A phenylalanine on a helix was the landmark of this site, with a lysine one turn away and a proline-rich loop nearby. It belonged to our target, an ABM domain-containing protein from Gordonia amarae.

The target sequence: MSPDLAVSAVQELAQLTIVPGSAGEFEAAFGKVLPALRSASGCLGAELLRSVDVPDTYVLRVDWARLEDHTEHFPASEAGQQVFEVLKSYCAGPPHVIHVATAGVNG

The starting binder, a nanobody of 120 residues: QVQLQESGGGLVQAGGSLRLSCAASGSIASFDMMGWYRQAPGKQRELVAAIVGEDRIAYANSVKGRFTISRDNAANTVYLQMNSLKPEDTAVYYCNVARWLTINTRKQYWGQGTQVTVSS

Every structure and binding outcome here was predicted by a computational model, not measured. Numbering ran sequentially along each chain, without an antibody scheme.

That phenylalanine was the target's Phe84, and at the start the binder's CDR3 loop met it with Trp100 and Ile103. The binder's CDR1 lay against target Lys88 and Ala92, while its CDR2 reached target Val19, Glu25, Ser89 and Tyr90. In each round, a script mutated the best design so far, which we called the template.

## Round 1: Positions 56 and 103

Arg56→Asp/Ile103→Asn made the nanobody less likely to bind, by the model. The binder's Arg56 had formed a salt bridge with target Glu25 and hydrogen bonds to Tyr90 and the Ser89 backbone, while its Ile103 had rested on target Phe84 and Leu87. The variant could not be placed reliably. An acid facing an acid, or a polar amide on a greasy patch, could have been responsible.

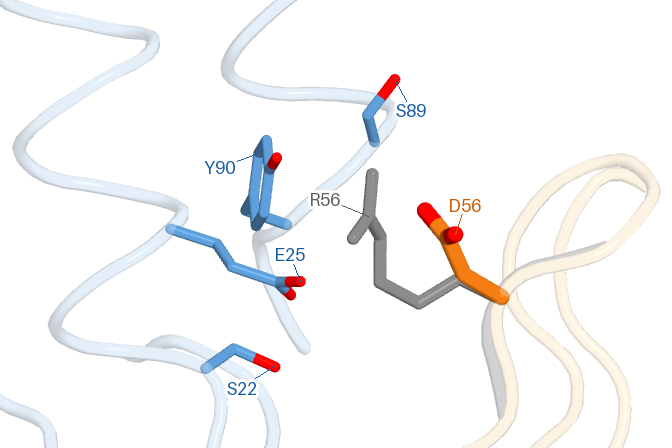
Arg56→Asp laid onto the earlier pose, with the old side chain gray, the new one orange and target Glu25, Ser89 and Tyr90 blue. These views use one predicted model apiece and draw its polar contacts as dashes; the description keeps to bonds found in a majority of the models.

## Round 2: Positions 104 and 106

With Asn104→Pro/Arg106→Asn, predicted binding was again less likely, and the starting design remained the template. The binder's Asn104 had only grazed the target, but its Arg106 had hydrogen-bonded to the backbone of target Ala92 and leaned on Pro94. Without a dependable pose, we could only suspect that asparagine was too short or that proline distorted CDR3.

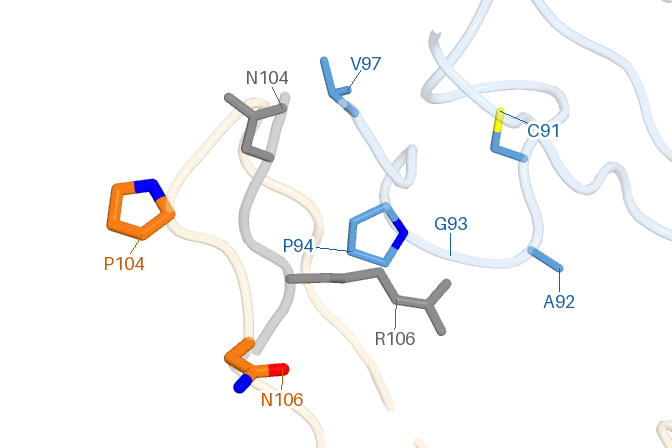
Asn104→Pro/Arg106→Asn laid onto the earlier pose, near target Ala92, Pro94 and Val97.

## Round 3: Position 106

Arg106→Trp was far more likely to bind, by the model, and became the template. The hydrogen bond to target Ala92 disappeared, and the indole lay across Ala92, Gly93 and Pro94. Such small residues leave the backbone accessible, which probably suited a broad, flat ring. The gain came even though binder Asp32 drew back from target Lys88.

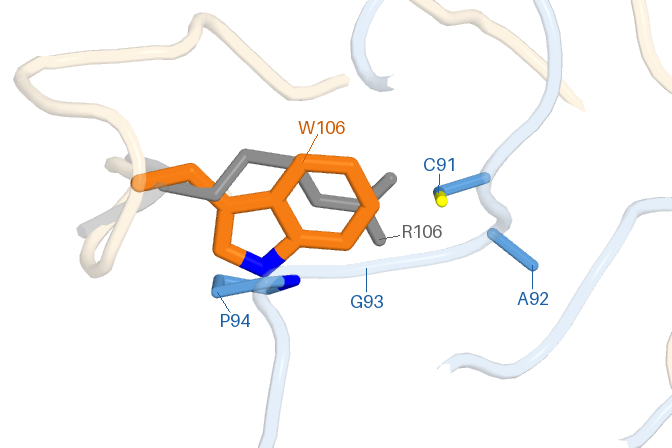
Arg106→Trp beside target Ala92, Gly93 and Pro94.

## Round 4: Positions 33 and 106

The model judged Met33→Val/Trp106→Ile far less likely to bind. Binder Met33 had touched target Val19 and Ala92, and the tryptophan had covered the target loop from Ala92 to Pro94. No trustworthy complex emerged. Both replacements were hydrophobic but shorter and branched, suggesting that greasiness without reach was insufficient, though the two effects could not be separated.

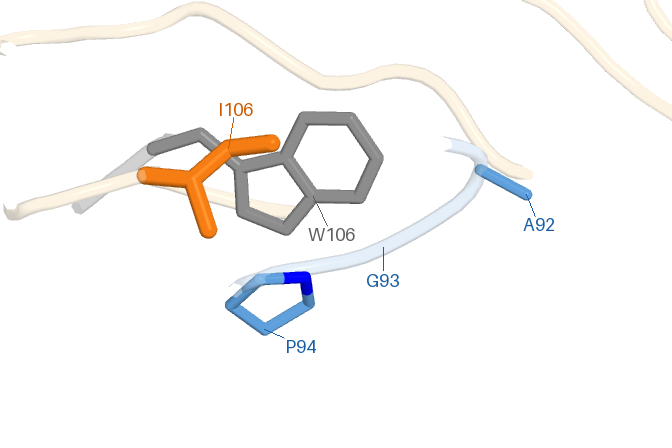
Trp106→Ile with target Ala92, Gly93 and Pro94.

## Round 5: Positions 56 and 103

Arg56→His/Ile103→Val left the modelled likelihood of binding about the same, so the template stayed. Histidine gave up the salt bridge to target Glu25 and arginine's hydrogen bonds, but it remained against Tyr90 and found a hydrogen bond to Ser22. Valine kept target Phe84 and lost Leu87. Apparently the salt bridge was replaceable.

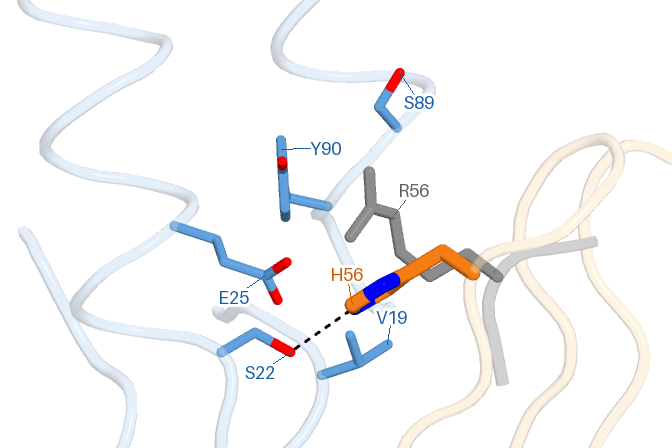
Arg56→His among target Ser22, Glu25, Ser89 and Tyr90.

## Round 6: Positions 56 and 58

Next came Arg56→Phe/Ala58→Pro, which the model found far less likely to bind. The binder's Arg56 had supplied several polar contacts, and its Ala58 had sat on target Val19. The variant's placement was uncertain. Phenylalanine's ring could not make those hydrogen bonds, and proline may have strained the binder's backbone, so either could have done the damage.

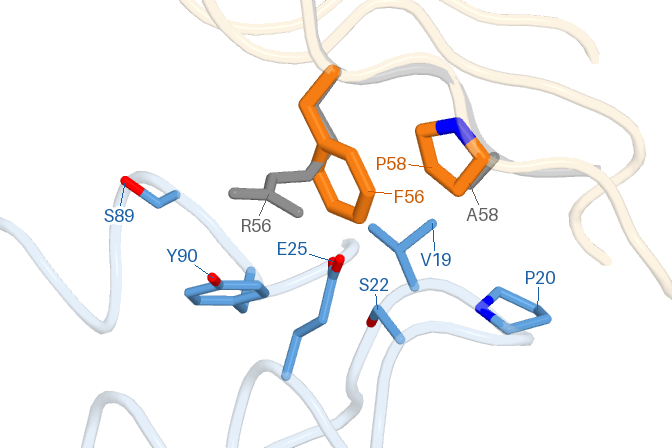
Arg56→Phe/Ala58→Pro with target Val19, Pro20, Glu25 and Tyr90.

## Round 7: Positions 32 and 103

After Asp32→Glu/Ile103→Val, binding was predicted to be less likely. The longer acid turned a glancing contact with target Lys88 into a salt bridge. However, valine again fell short of target Leu87, and binder Leu47 came off target Pro20. Surface salt bridges compete with water, and this one may not have repaid the lost packing.

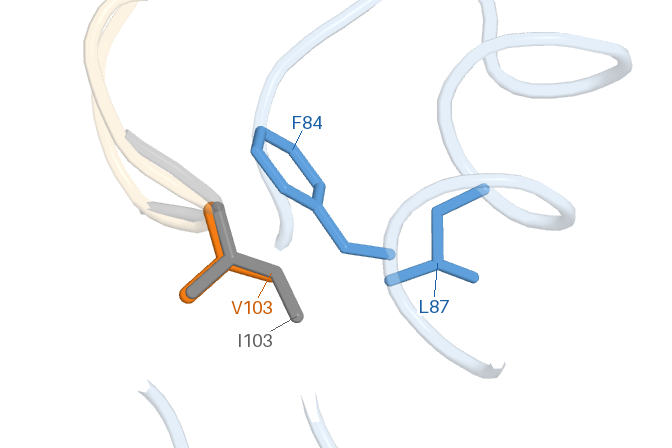
Ile103→Val next to target Phe84 and Leu87.

## Round 8: Position 56

Arg56→Ile, on its own, made binding far less likely in the model. Isoleucine still touched target Tyr90, but the Glu25 salt bridge and both hydrogen bonds were gone. A new salt bridge between binder Asp32 and target Lys88 did not compensate. Set beside the tolerated histidine, this suggested that the position needed a side chain with some polar character.

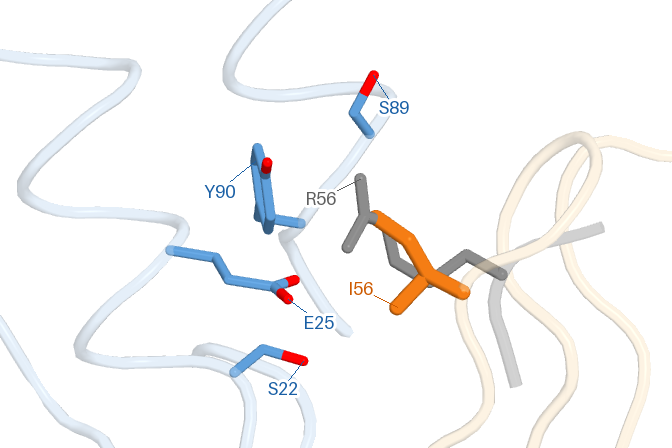
Arg56→Ile facing target Ser22, Glu25, Ser89 and Tyr90.

## Round 9: Positions 52 and 53

Val52→Leu/Gly53→Ser gave a design more likely to bind, by the model, and both mutations were carried forward. Leucine kept valine's contacts with target Val19 and Ser89 and extended to Tyr90. Serine settled against target Lys88, where glycine had made no steady contact. Together they seemed to fit CDR2 more closely around the end of the helix.

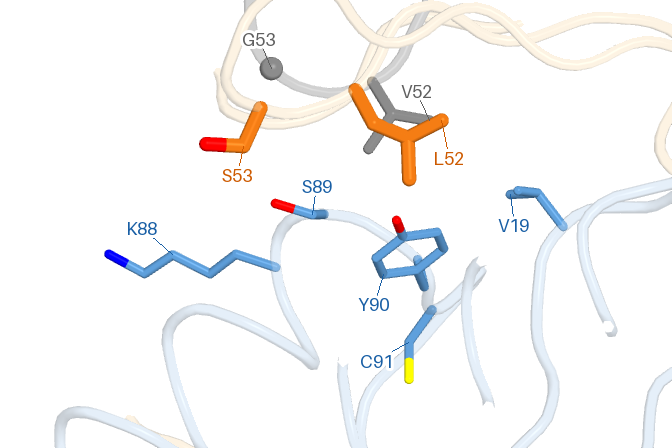
Val52→Leu/Gly53→Ser alongside target Val19, Lys88, Ser89 and Tyr90.

## Round 10: Positions 103 and 104

With Ile103→Met/Asn104→Tyr, predicted binding became more likely, and we had a new template. Methionine held on to target Phe84 and exchanged Leu87 for Phe74 and Pro75. Where asparagine had only skimmed the target, tyrosine hydrogen-bonded to its His70 and packed against His70, Pro75 and Val97. The wider footprint plausibly explained the gain, although neither mutation was tested alone.

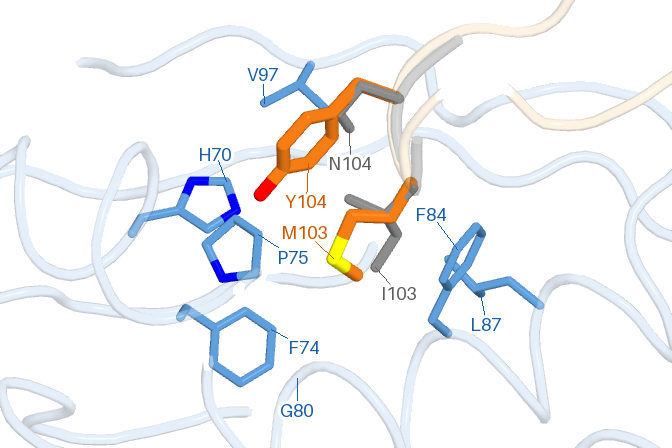
Ile103→Met/Asn104→Tyr among target His70, Phe74, Pro75, Phe84 and Val97.

## Round 11: Position 53

Ser53→Ala was about as likely to bind as the template, by the model, and serine stayed. Alanine leaned on target Lys88 just as serine had, so the hydroxyl appeared to contribute little.

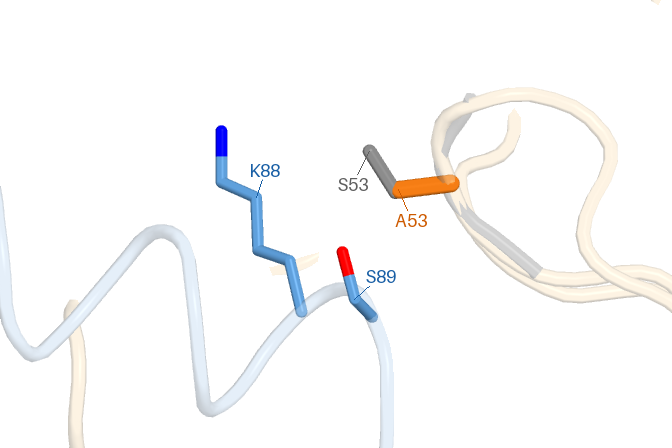
Ser53→Ala beside target Lys88 and Ser89.

## Round 12: Positions 33 and 53

The model rated Met33→Ile/Ser53→Asn less likely to bind. Isoleucine preserved the contact with target Ala92, but asparagine merely brushed Lys88 and Ser89, whereas serine had sat against Lys88. Binder Leu52 also lost target Ser89. A loosened CDR2 was one possible reading, and a poor fit for the branched isoleucine was another.

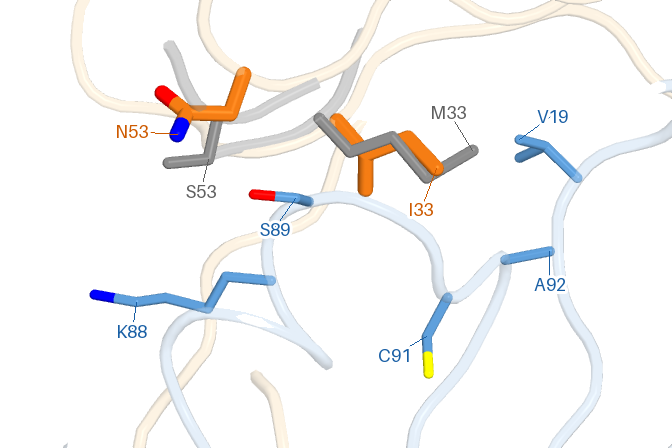
Met33→Ile/Ser53→Asn near target Lys88, Ser89 and Ala92.

## Round 13: Positions 100 and 103

Trp100→Met/Met103→Ala left the nanobody far less likely to bind, by the model. The tryptophan had spanned the target's helix and loop, touching Phe84, Leu87, Lys88, Cys91, Gly93, Pro94 and Pro95. Its replacement reached only Phe84 and Lys88. Alanine kept target Phe84 but lost Phe74 and Pro75, and binder Tyr104 also slipped off that proline. New polar contacts from binder Asp32 and Tyr37 apparently could not make up for so much missing hydrophobic surface.

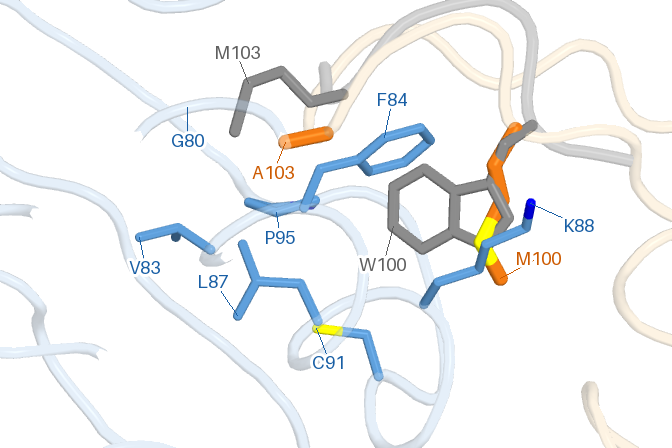
Trp100→Met/Met103→Ala with target Phe84, Leu87, Lys88, Cys91 and Pro95.

## Round 14: Positions 102 and 104

For Thr102→Ile/Tyr104→Gln, binding was computed to be less likely. Binder position 102 hardly reached target Phe84 with either side chain. Glutamine lost tyrosine's hydrogen bond to target His70 and made only faint contacts, while binder Met103 shifted from target Pro75 toward Gly80 and Leu87. Losing the ring may have mattered, but so may the isoleucine or the rearranged packing.

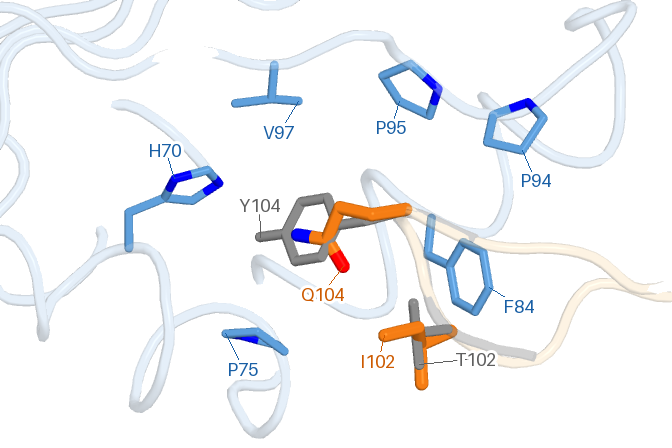
Thr102→Ile/Tyr104→Gln near target His70, Pro75, Phe84 and Val97.

## Round 15: Positions 52 and 59

Leu52→Tyr/Tyr59→Lys also came out less likely to bind in the model. The new tyrosine kept target Val19 but traded Ser89 and Tyr90 for Ala92, which binder Met33 no longer touched. At binder position 59, a marginal contact with target Pro20 faded. Despite some new contacts nearby, the ring was perhaps too bulky for leucine's place.

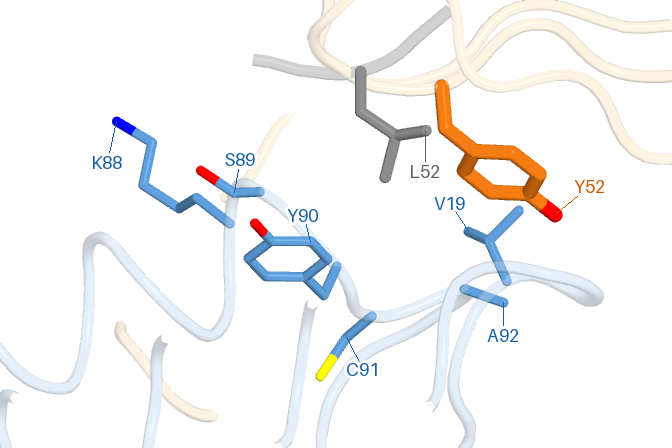
Leu52→Tyr among target Val19, Ser89, Tyr90 and Ala92.

## Round 16: Positions 33 and 56

Met33→Phe/Arg56→His was more likely to bind, by the model, and both mutations joined the template. Phenylalanine took over the contact with target Ala92. Histidine stayed against target Tyr90 without arginine's bonds to Glu25 and Ser89, and binder Ser53 gained a backbone-to-backbone hydrogen bond with target Lys88. The pair may have seated CDR2 more snugly, but neither could claim the credit alone.

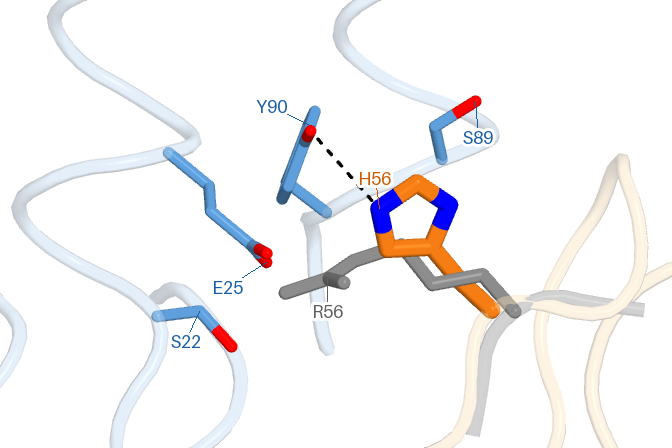
Arg56→His beside target Ser22, Glu25, Ser89 and Tyr90.

## Round 17: Positions 53 and 104

Ser53→Tyr/Tyr104→Asp made little difference to the predicted likelihood of binding and was not kept. The new tyrosine lay on target Glu85 and Lys88 without the backbone hydrogen bond, and binder Glu54 no longer sat near the like-charged Glu85. Aspartate abandoned target His70 and Pro75. Either gains and losses cancelled, or binder Tyr104 mattered less than its contacts implied.

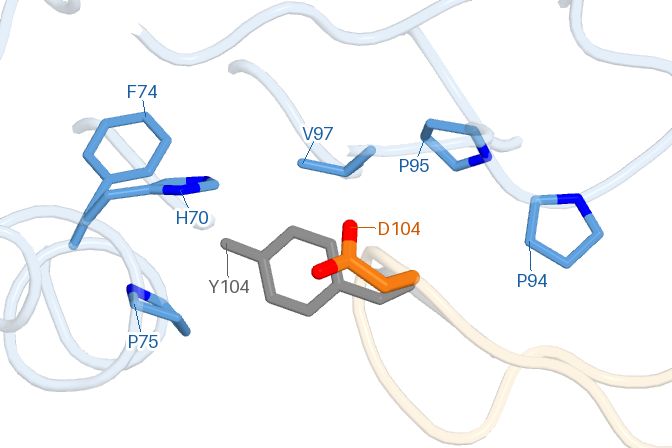
Tyr104→Asp with target His70, Pro75, Pro94 and Val97.

## Round 18: Position 53

With Ser53→Trp, the model found binding about equally likely, and the template stood. Tryptophan also covered target Glu85 and Lys88, lost the backbone hydrogen bond and relieved the close approach of the two acids. Since those changes brought no net gain here, they probably had not masked a large cost of removing binder Tyr104 in the previous round.

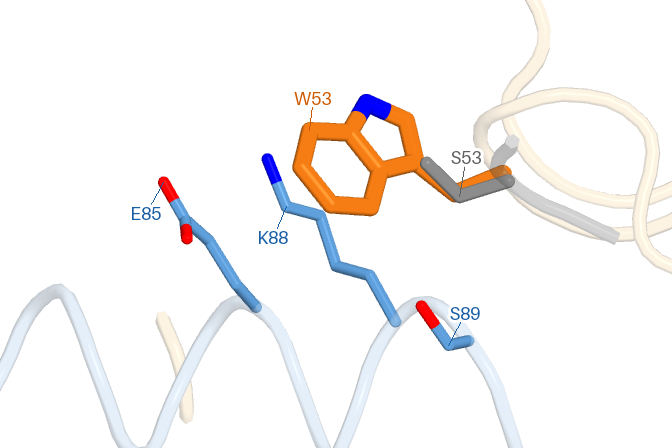
Ser53→Trp next to target Glu85, Lys88 and Ser89.

## What the predictions favored

The best design was the template from round 16, carrying Met33→Phe/Val52→Leu/Gly53→Ser/Arg56→His/Ile103→Met/Asn104→Tyr/Arg106→Trp. By the model, it was far more likely to bind than the starting nanobody, and its interface was predicted with confidence.

Its sequence: QVQLQESGGGLVQAGGSLRLSCAASGSIASFDFMGWYRQAPGKQRELVAAILSEDHIAYANSVKGRFTISRDNAANTVYLQMNSLKPEDTAVYYCNVARWLTMYTWKQYWGQGTQVTVSS

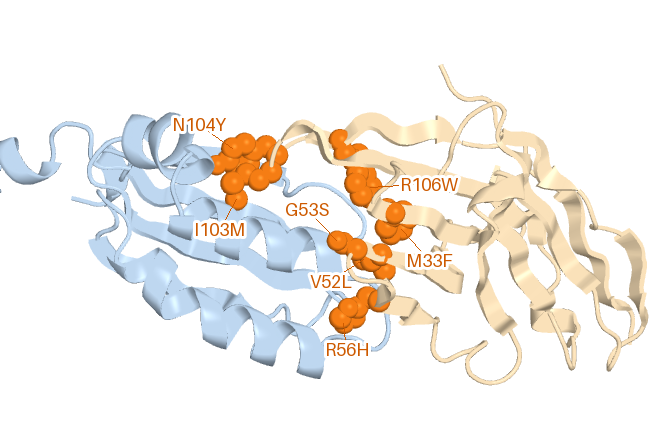
The whole final complex, with the target pale blue, the binder pale orange and the side chains that differ from the start as orange spheres.

So what did this target want? Above all, the predictions favored large hydrophobic side chains in the binder's CDR3. Tryptophan at 100 bridged the target's Phe84 helix and the following loop, while tryptophan at 106, the only gain traced to a single mutation, covered target Ala92 to Pro94. Methionine at 103 and tyrosine at 104 were favored as a pair, reaching target Phe74, Pro75 and His70, though the tyrosine looked replaceable in one setting.

Elsewhere on the binder, the favored combinations put leucine at 52, between target Val19 and Tyr90, and phenylalanine at 33, over target Ala92. Binder position 56 suited histidine or arginine, both able to offer polar groups while lying against target Tyr90. Binder position 53 accepted side chains as different as alanine and tryptophan.

The predictions argued against isoleucine at binder position 56 and against shrinking 100 and 103 together. Less certainly, since these mutations came in pairs, they disfavored prolines at 58 and 104, branched residues at 33, smaller residues at 106 and tyrosine at 52. A salt bridge to target Lys88 never rescued a design that had lost contacts elsewhere.